Biochemist: A lysine on one of the target's loops meets both chains of this antibody Fv. What surrounds it? The target is an HTH marR-type domain-containing protein from Lactobacillaceae: MTHHFYETCAYFTAARYMRTVEGLATQTFQPTGMKPAYSYIMLALEDRHPQTVTDLATTLGYDRSSIYRMVQRLEQRGLVRLYPVGKSATVDLLPNSAAFLKTANQCLSAWGQLTDAKLGPDKAAMTRLLTTNNAKLRS

The starting Fv is: VH: EVQLVESGGGLVQPGGSLRLSCAASGFTFSDYDMNWVRQAPGKGLEWVSWIFQGGNWKYYADSVKGRFTISRDNAKNSLSLQMNSLRDEDTAVYYCARENDDSSGGHADVWGQGTTVTVSS VL: DIQMTQSPSSVSASVGDRVTITCRASQGIKNELAWYQQKPGKAPKFLIYAASNLQSGVPSRFSGSGSGTDFTLTISSLQPEDFATYYCLQSYTPRDTFGGGTKVEIK

Backbone model:
Amino acid sequence: MTHHFYETCAYFTAARYMRTVEGLATQTFQPTGMKPAYSYIMLALEDRHPQTVTDLATTLGYDRSSIYRMVQRLEQRGLVRLYPVGKSATVDLLPNSAAFLKTANQCLSAWGQLTDAKLGPDKAAMTRLLTTNNAKLRS
Amino acid sequence: EVQLVESGGGLVQPGGSLRLSCAASGFTFSDYDMNWVRQAPGKGLEWVSWIFQGGNWKYYADSVKGRFTISRDNAKNSLSLQMNSLRDEDTAVYYCARENDDSSGGHADVWGQGTTVTVSS
Amino acid sequence: DIQMTQSPSSVSASVGDRVTITCRASQGIKNELAWYQQKPGKAPKFLIYAASNLQSGVPSRFSGSGSGTDFTLTISSLQPEDFATYYCLQSYTPRDTFGGGTKVEIK
Repeated sequence: MTHHFYETCAYFTAARYMRTVEGLATQTFQPTGMKPAYSYIMLALEDRHPQTVTDLATTLGYDRSSIYRMVQRLEQRGLVRLYPVGKSATVDLLPNSAAFLKTANQCLSAWGQLTDAKLGPDKAAMTRLLTTNNAKLRS
Repeated sequence: EVQLVESGGGLVQPGGSLRLSCAASGFTFSDYDMNWVRQAPGKGLEWVSWIFQGGNWKYYADSVKGRFTISRDNAKNSLSLQMNSLRDEDTAVYYCARENDDSSGGHADVWGQGTTVTVSS
Repeated sequence: DIQMTQSPSSVSASVGDRVTITCRASQGIKNELAWYQQKPGKAPKFLIYAASNLQSGVPSRFSGSGSGTDFTLTISSLQPEDFATYYCLQSYTPRDTFGGGTKVEIK
């Protein structure tokens, strides 16, 4: 009997897609000098700062320890400040982040153009379904 | 299975010291803030101390500040409470408790079975 | 520190009764209030977070309400296994504080 998971299994098809996009995204975000995840953290802070490590983790779909480690690396580069407010670990942008954010926005735009070209009109439907289906699996 | 196991309780004289340990398993320890909570015989619950997931930020109840030190080793999945200058009123069952991490605020959601500390002359 | 006043200190009730327990905070704590159940010789069991949200596995006869300074835990139909001491906890400030506890006894 021939298996059908290659095209129908929610886990396998998502995992295969992610492996393909990881390579492309890493190349596209290379001008920042950091892996793509760092750009998404900085862009989330550009949208709203300060934020907590917990808020970033929830918004970006990471565990708290991963966000904490990545924020520590961003702080070591002088891009953010990490400080306590009560029991909350709070992250804010530093002025030196402006150049990084400019580069990260350019990389995000280039990524958007690359995926528009390669995925065409299917991109919008795919990203909407990924967003709504992720919410269903989390409930 | 999420599990917390305390150890290190015992009998100690006033002015003495004791170190409690808590072993965590079944979850990613470094994702969670941690607490110590105690309960004196026949009494209610009293929060003792809290430590941030990274180990670098800590809070203490006034009754223990300056005498107790909370610490954690994320590589070994362990939480510790160093108790110095012990007094009769420190006699209690000591629980370690995991802080839940949702955005609605922190509450201790998983508790150990407790370890008993008796301070007696 | 925020003082948590829990009442009553004890209640005698029969199986099937509705039981109501209150906590009052000395200042506003928004909804940052949890409820715990503790049976003799056991560790506390987490029941309710953020004033009104039931923890997974907690029977639906338990409910919580309130915000600001006044909070209530309700057991809609008391069962034999609900015989325990109940505590509220505020976590609005970095130094958490428990209420004094309410012992629920079978009449």

Structural biologist: That is Lys87, and the site extends across neighboring strands to a helix bearing Arg64, Ser65 and Tyr68. None of these antibodies has been made or assayed, so structures and outcomes alike are computed. Numbering is sequential along each chain, with H: for heavy, L: for light and no prefix for the target. Each mutant is compared with the reference, the best design so far.

Biochemist: H:Asp33 in CDR-H1 forms a salt bridge with Arg64. What does H:D33E do?

Structural biologist: It is predicted to weaken binding. No reliable pose emerges, so I can only suggest that the longer side chain misplaces the charge.

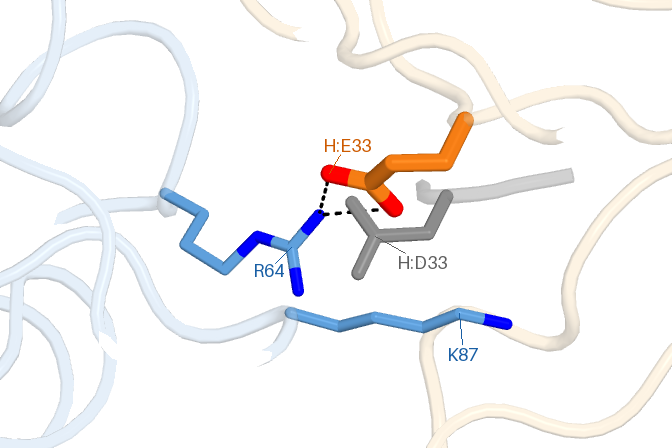
H:D33E beside Arg64 and Lys87, with the old side chain gray, the new one orange and target residues blue. Dashes in these pictures mark polar contacts in a single prediction; a bond that most other predictions lack is treated as absent in the text.

Biochemist: And H:G106H, in CDR-H3, where glycine makes no consistent contact?

Structural biologist: A predicted gain, and it becomes the reference. The histidine rests against Lys87, while H:Tyr59 loses its contact with that lysine. The ring probably fills space that glycine leaves empty.

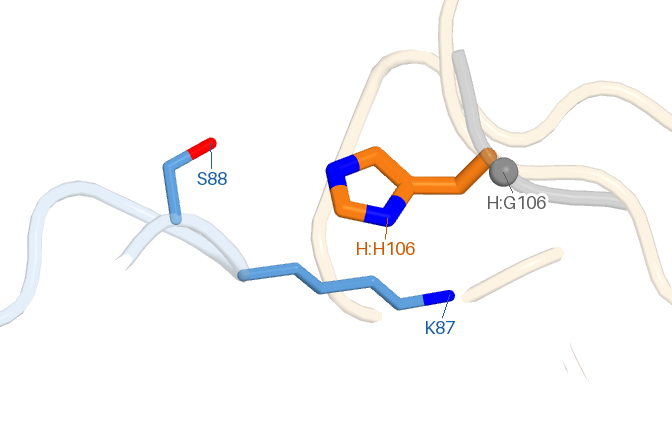
H:G106H with Lys87 and Ser88.

Biochemist: H:Phe52 in CDR-H2 lies against Tyr68 and Ala89. How does H:F52T fare?

Structural biologist: The predicted loss is large. The mutant cannot be placed with confidence, but threonine is presumably too small and polar to replace the ring.

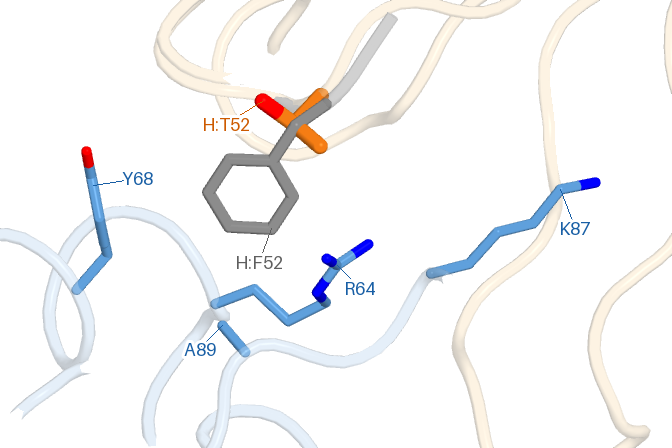
H:F52T laid onto the earlier design's pose, with Arg64, Tyr68, Lys87 and Ala89.

Biochemist: In the same loop, H:Asn56 only grazes Tyr68. What about H:N56V?

Structural biologist: Predicted binding is improved, and valine is carried forward. It too only grazes Tyr68, so the contacts don't explain the gain.

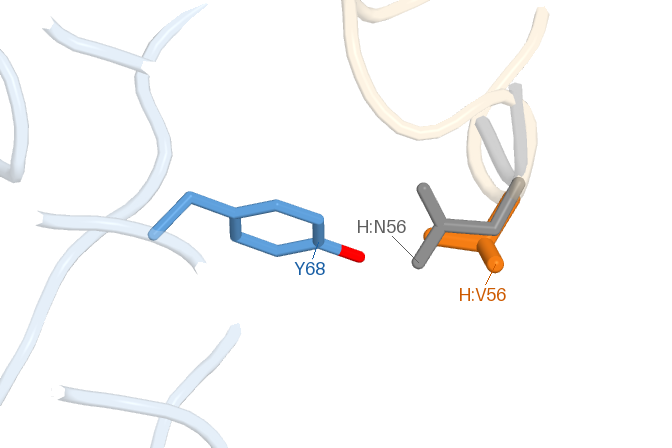
H:N56V beside Tyr68.

Biochemist: H:Gln53 leans on Arg64 and hydrogen-bonds to its backbone and side chain. What happens with H:Q53L?

Structural biologist: It is predicted to strengthen binding and joins the reference. Leucine packs against both Arg64 and Tyr68. The glutamine's hydrogen bonds go, as does one from H:Asp31 to the Ser65 backbone. Nonpolar packing may be worth more here than bonds that water could also supply.

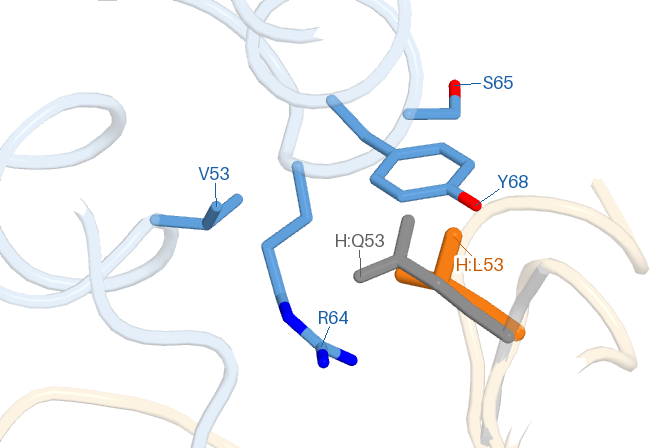
H:Q53L among Val53, Arg64, Ser65 and Tyr68 of the target.

Biochemist: H:Y32W enlarges a CDR-H1 tyrosine that just brushes Arg64. Any effect?

Structural biologist: Predicted binding is essentially unchanged, so tyrosine stays. Tryptophan's contact with Arg64 is just as marginal.

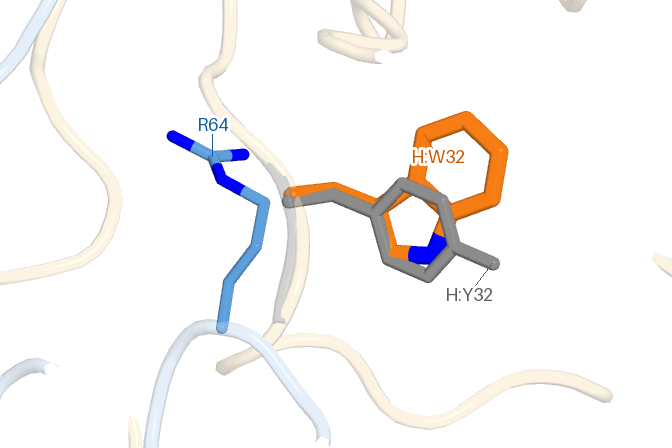
H:Y32W near Arg64.

Biochemist: H:Trp57 in CDR-H2 covers Leu82, Tyr83, Pro84 and Ala89. What of H:W57F?

Structural biologist: A predicted loss. Phenylalanine reaches the same strand residues, though elsewhere H:Glu99 loses the packing on Lys87 that it has in the reference. The smaller ring may bury less surface.

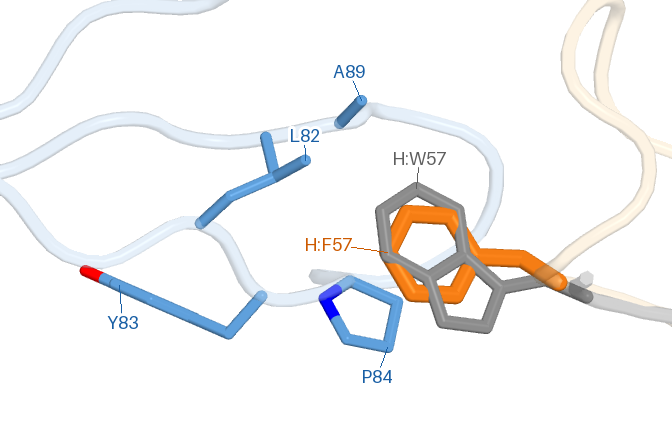
H:W57F with Leu82, Tyr83, Pro84 and Ala89.

Biochemist: Back at the phenylalanine against Tyr68 and Ala89, what does H:F52Y give?

Structural biologist: No appreciable predicted change, and the reference stands. Tyrosine keeps both contacts, and H:Trp57 now also meets Tyr68. The ring seems to matter more than the hydroxyl.

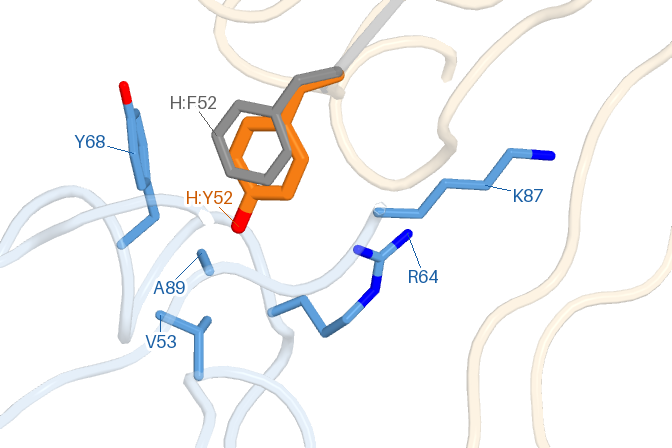
H:F52Y with Val53, Arg64, Tyr68, Lys87 and Ala89.

Biochemist: In CDR-L3, L:Asp96 forms a salt bridge with Lys87. How does L:D96F do?

Structural biologist: Predicted binding is reduced. Phenylalanine lies against the lysine, and L:Pro94 gains packing and a backbone hydrogen bond there, but these apparently cannot replace the charge pair.

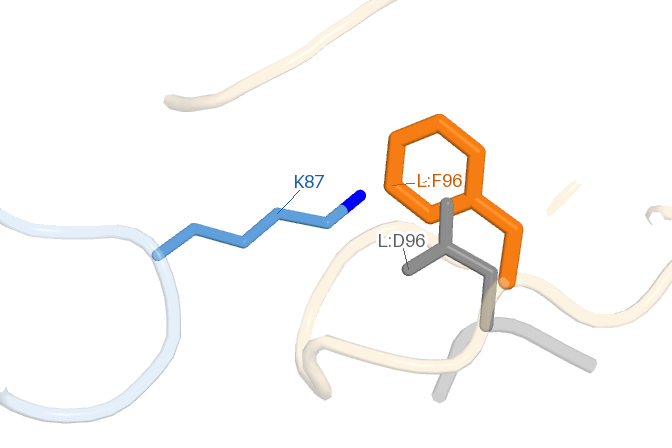
L:D96F beside Lys87.

Biochemist: H:Tyr59 in CDR-H2 sits on Gly86 and hydrogen-bonds to its backbone. And H:Y59N?

Structural biologist: It is predicted to weaken binding greatly. Asparagine hardly reaches Gly86 or Lys87. It can donate hydrogen bonds, but is probably too short to supply this one or the packing.

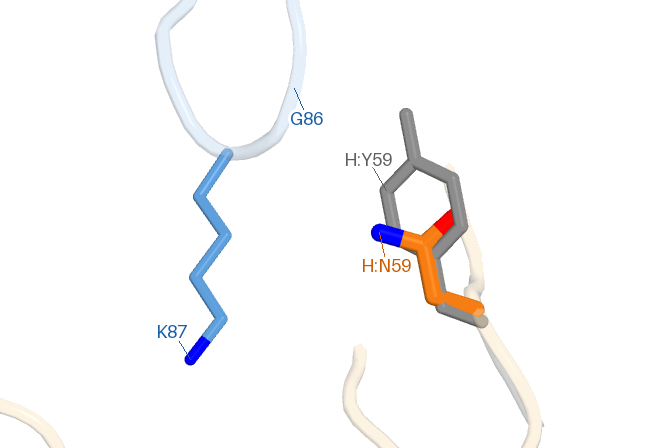
H:Y59N with Gly86 and Lys87.

Biochemist: What if H:F52L puts leucine where the ring meets Tyr68 and Ala89?

Structural biologist: That brings a predicted loss. Leucine keeps Tyr68 but loses Ala89, although H:Asp31 regains its bond to the Ser65 backbone. Spanning both partners seems to take an aromatic ring, beyond simple hydrophobicity.

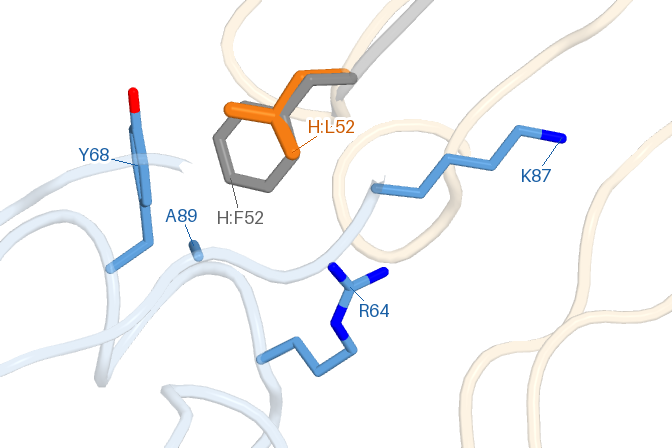
H:F52L with Arg64, Tyr68, Lys87 and Ala89.

Biochemist: And H:Y59K, replacing the tyrosine on Gly86?

Structural biologist: Predicted binding is reduced. Lysine only skims Gly86, without the hydrogen bond. It has length, but a flexible chain likely cannot stand in for a rigid ring holding a hydroxyl in place.

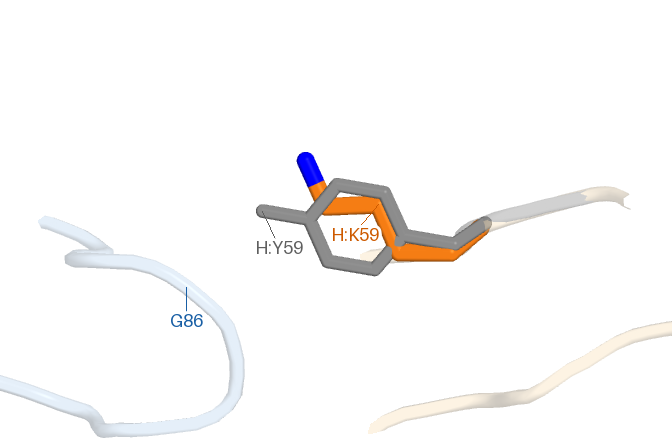
H:Y59K near Gly86.

Biochemist: H:Gly54 in CDR-H2 has only a faint contact with Tyr68. What comes of H:G54H?

Structural biologist: A predicted loss. Histidine packs against Tyr68 and hydrogen-bonds to it, but H:Trp57 loses Leu82. Adding a side chain may shift the loop, costing more than the new contacts return.

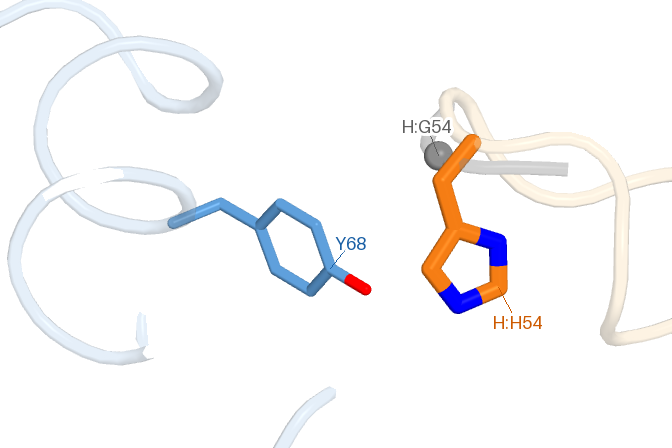
H:G54H beside Tyr68.

Biochemist: H:Ser30 in CDR-H1 scarcely meets Ser65. What about H:S30R?

Structural biologist: Predicted binding is about the same, and serine stays. Arginine does rest on Ser65, but this contact is perhaps too peripheral to matter.

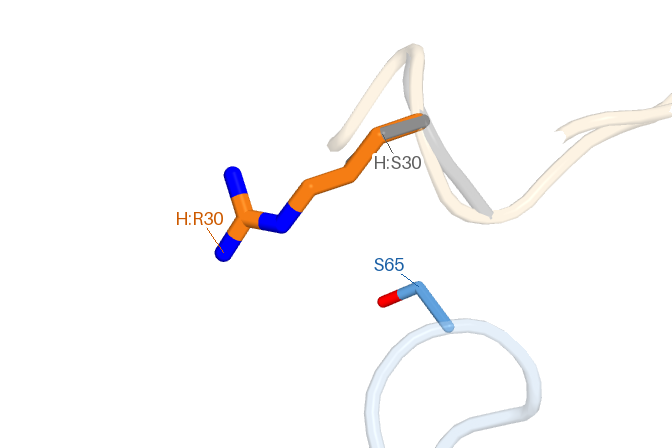
H:S30R near Ser65.

Biochemist: H:V56N restores asparagine where valine grazes Tyr68. What follows?

Structural biologist: No clear predicted change, so valine remains. Asparagine now hydrogen-bonds to Tyr68. With H:Leu53 present the surroundings differ, so valine's earlier advantage may depend on context.

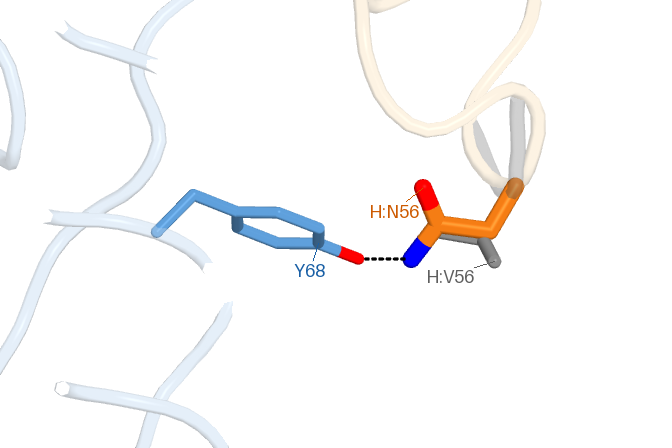
H:V56N beside Tyr68.

Biochemist: H:Asp31 touches the like-charged Asp63, hydrogen-bonds to Ser65, and bonds through its own backbone to Arg64. How does H:D31L fare?

Structural biologist: It is predicted to weaken binding. Leucine keeps the Asp63 contact and the backbone bond but loses the bond to Ser65. That interaction apparently outweighs any relief from charge repulsion.

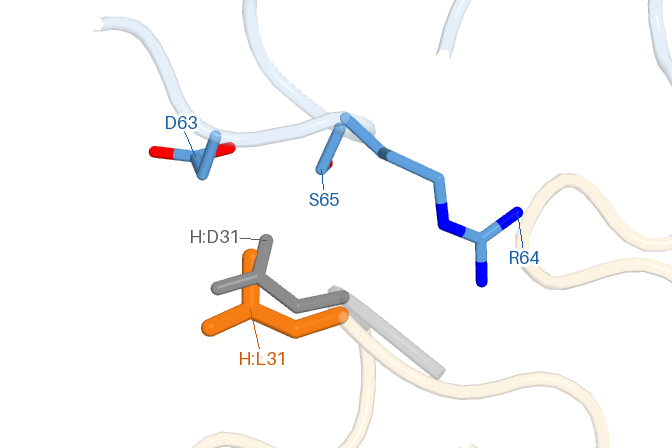
H:D31L with Asp63, Arg64 and Ser65.

Biochemist: And L:D96W, at the aspartate paired with Lys87?

Structural biologist: Predicted binding is reduced. Tryptophan makes little contact with Lys87, and both H:Glu99 and H:His106 lose their packing on it, although L:Pro94 gains packing and a backbone bond. As with phenylalanine, the missing charge is the likely cause, and bulk may also disturb the neighbors.

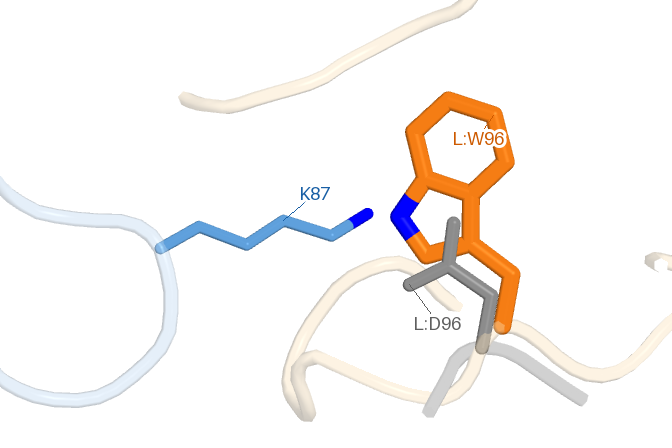
L:D96W beside Lys87.

Biochemist: Which design ranks highest overall?

Structural biologist: The one carrying H:Q53L/H:N56V/H:G106H, a large predicted gain over the start, with a moderately confident interface. Its sequence is: VH: EVQLVESGGGLVQPGGSLRLSCAASGFTFSDYDMNWVRQAPGKGLEWVSWIFLGGVWKYYADSVKGRFTISRDNAKNSLSLQMNSLRDEDTAVYYCARENDDSSGHHADVWGQGTTVTVSS VL: DIQMTQSPSSVSASVGDRVTITCRASQGIKNELAWYQQKPGKAPKFLIYAASNLQSGVPSRFSGSGSGTDFTLTISSLQPEDFATYYCLQSYTPRDTFGGGTKVEIK

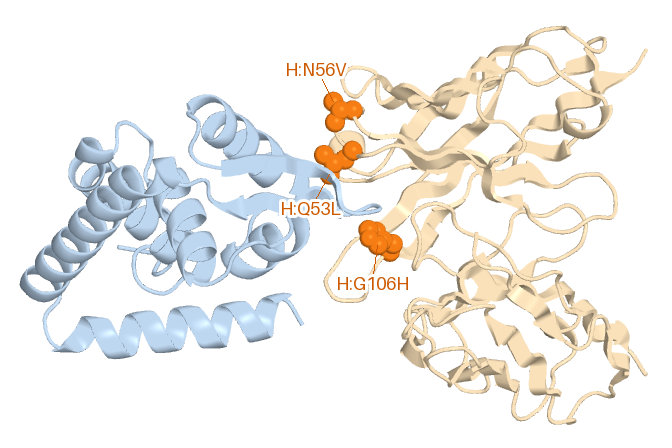
The final complex, with the target pale blue, the binder pale orange and side chains that differ from the start as orange spheres.

Biochemist: So what does this target want from a binder?

Structural biologist: The predictions favor acidic partners for its two basic residues: H:Asp33 and H:Asp101 for Arg64, and L:Asp96 and H:Glu99 for Lys87. H:Trp50 and H:His106 also flank that lysine. The roles of H:Trp50, H:Glu99 and H:Asp101 rest on modelled contacts alone.

Around those charges, they favor phenylalanine or tyrosine at H:52 to span Tyr68 and Ala89, leucine at H:53 against the helix, and tryptophan at H:57 over the strands. H:Tyr59 and H:Asp31 supply hydrogen bonds to Gly86 and Ser65, respectively. Positions H:30 and H:32 tolerate the larger residues tried, and the preference at H:56 is uncertain.

They disfavor shrinking the aromatics at H:52, H:57 or H:59, lengthening H:Asp33, putting histidine at H:54, or trading H:Asp31 or L:Asp96 for hydrophobic side chains.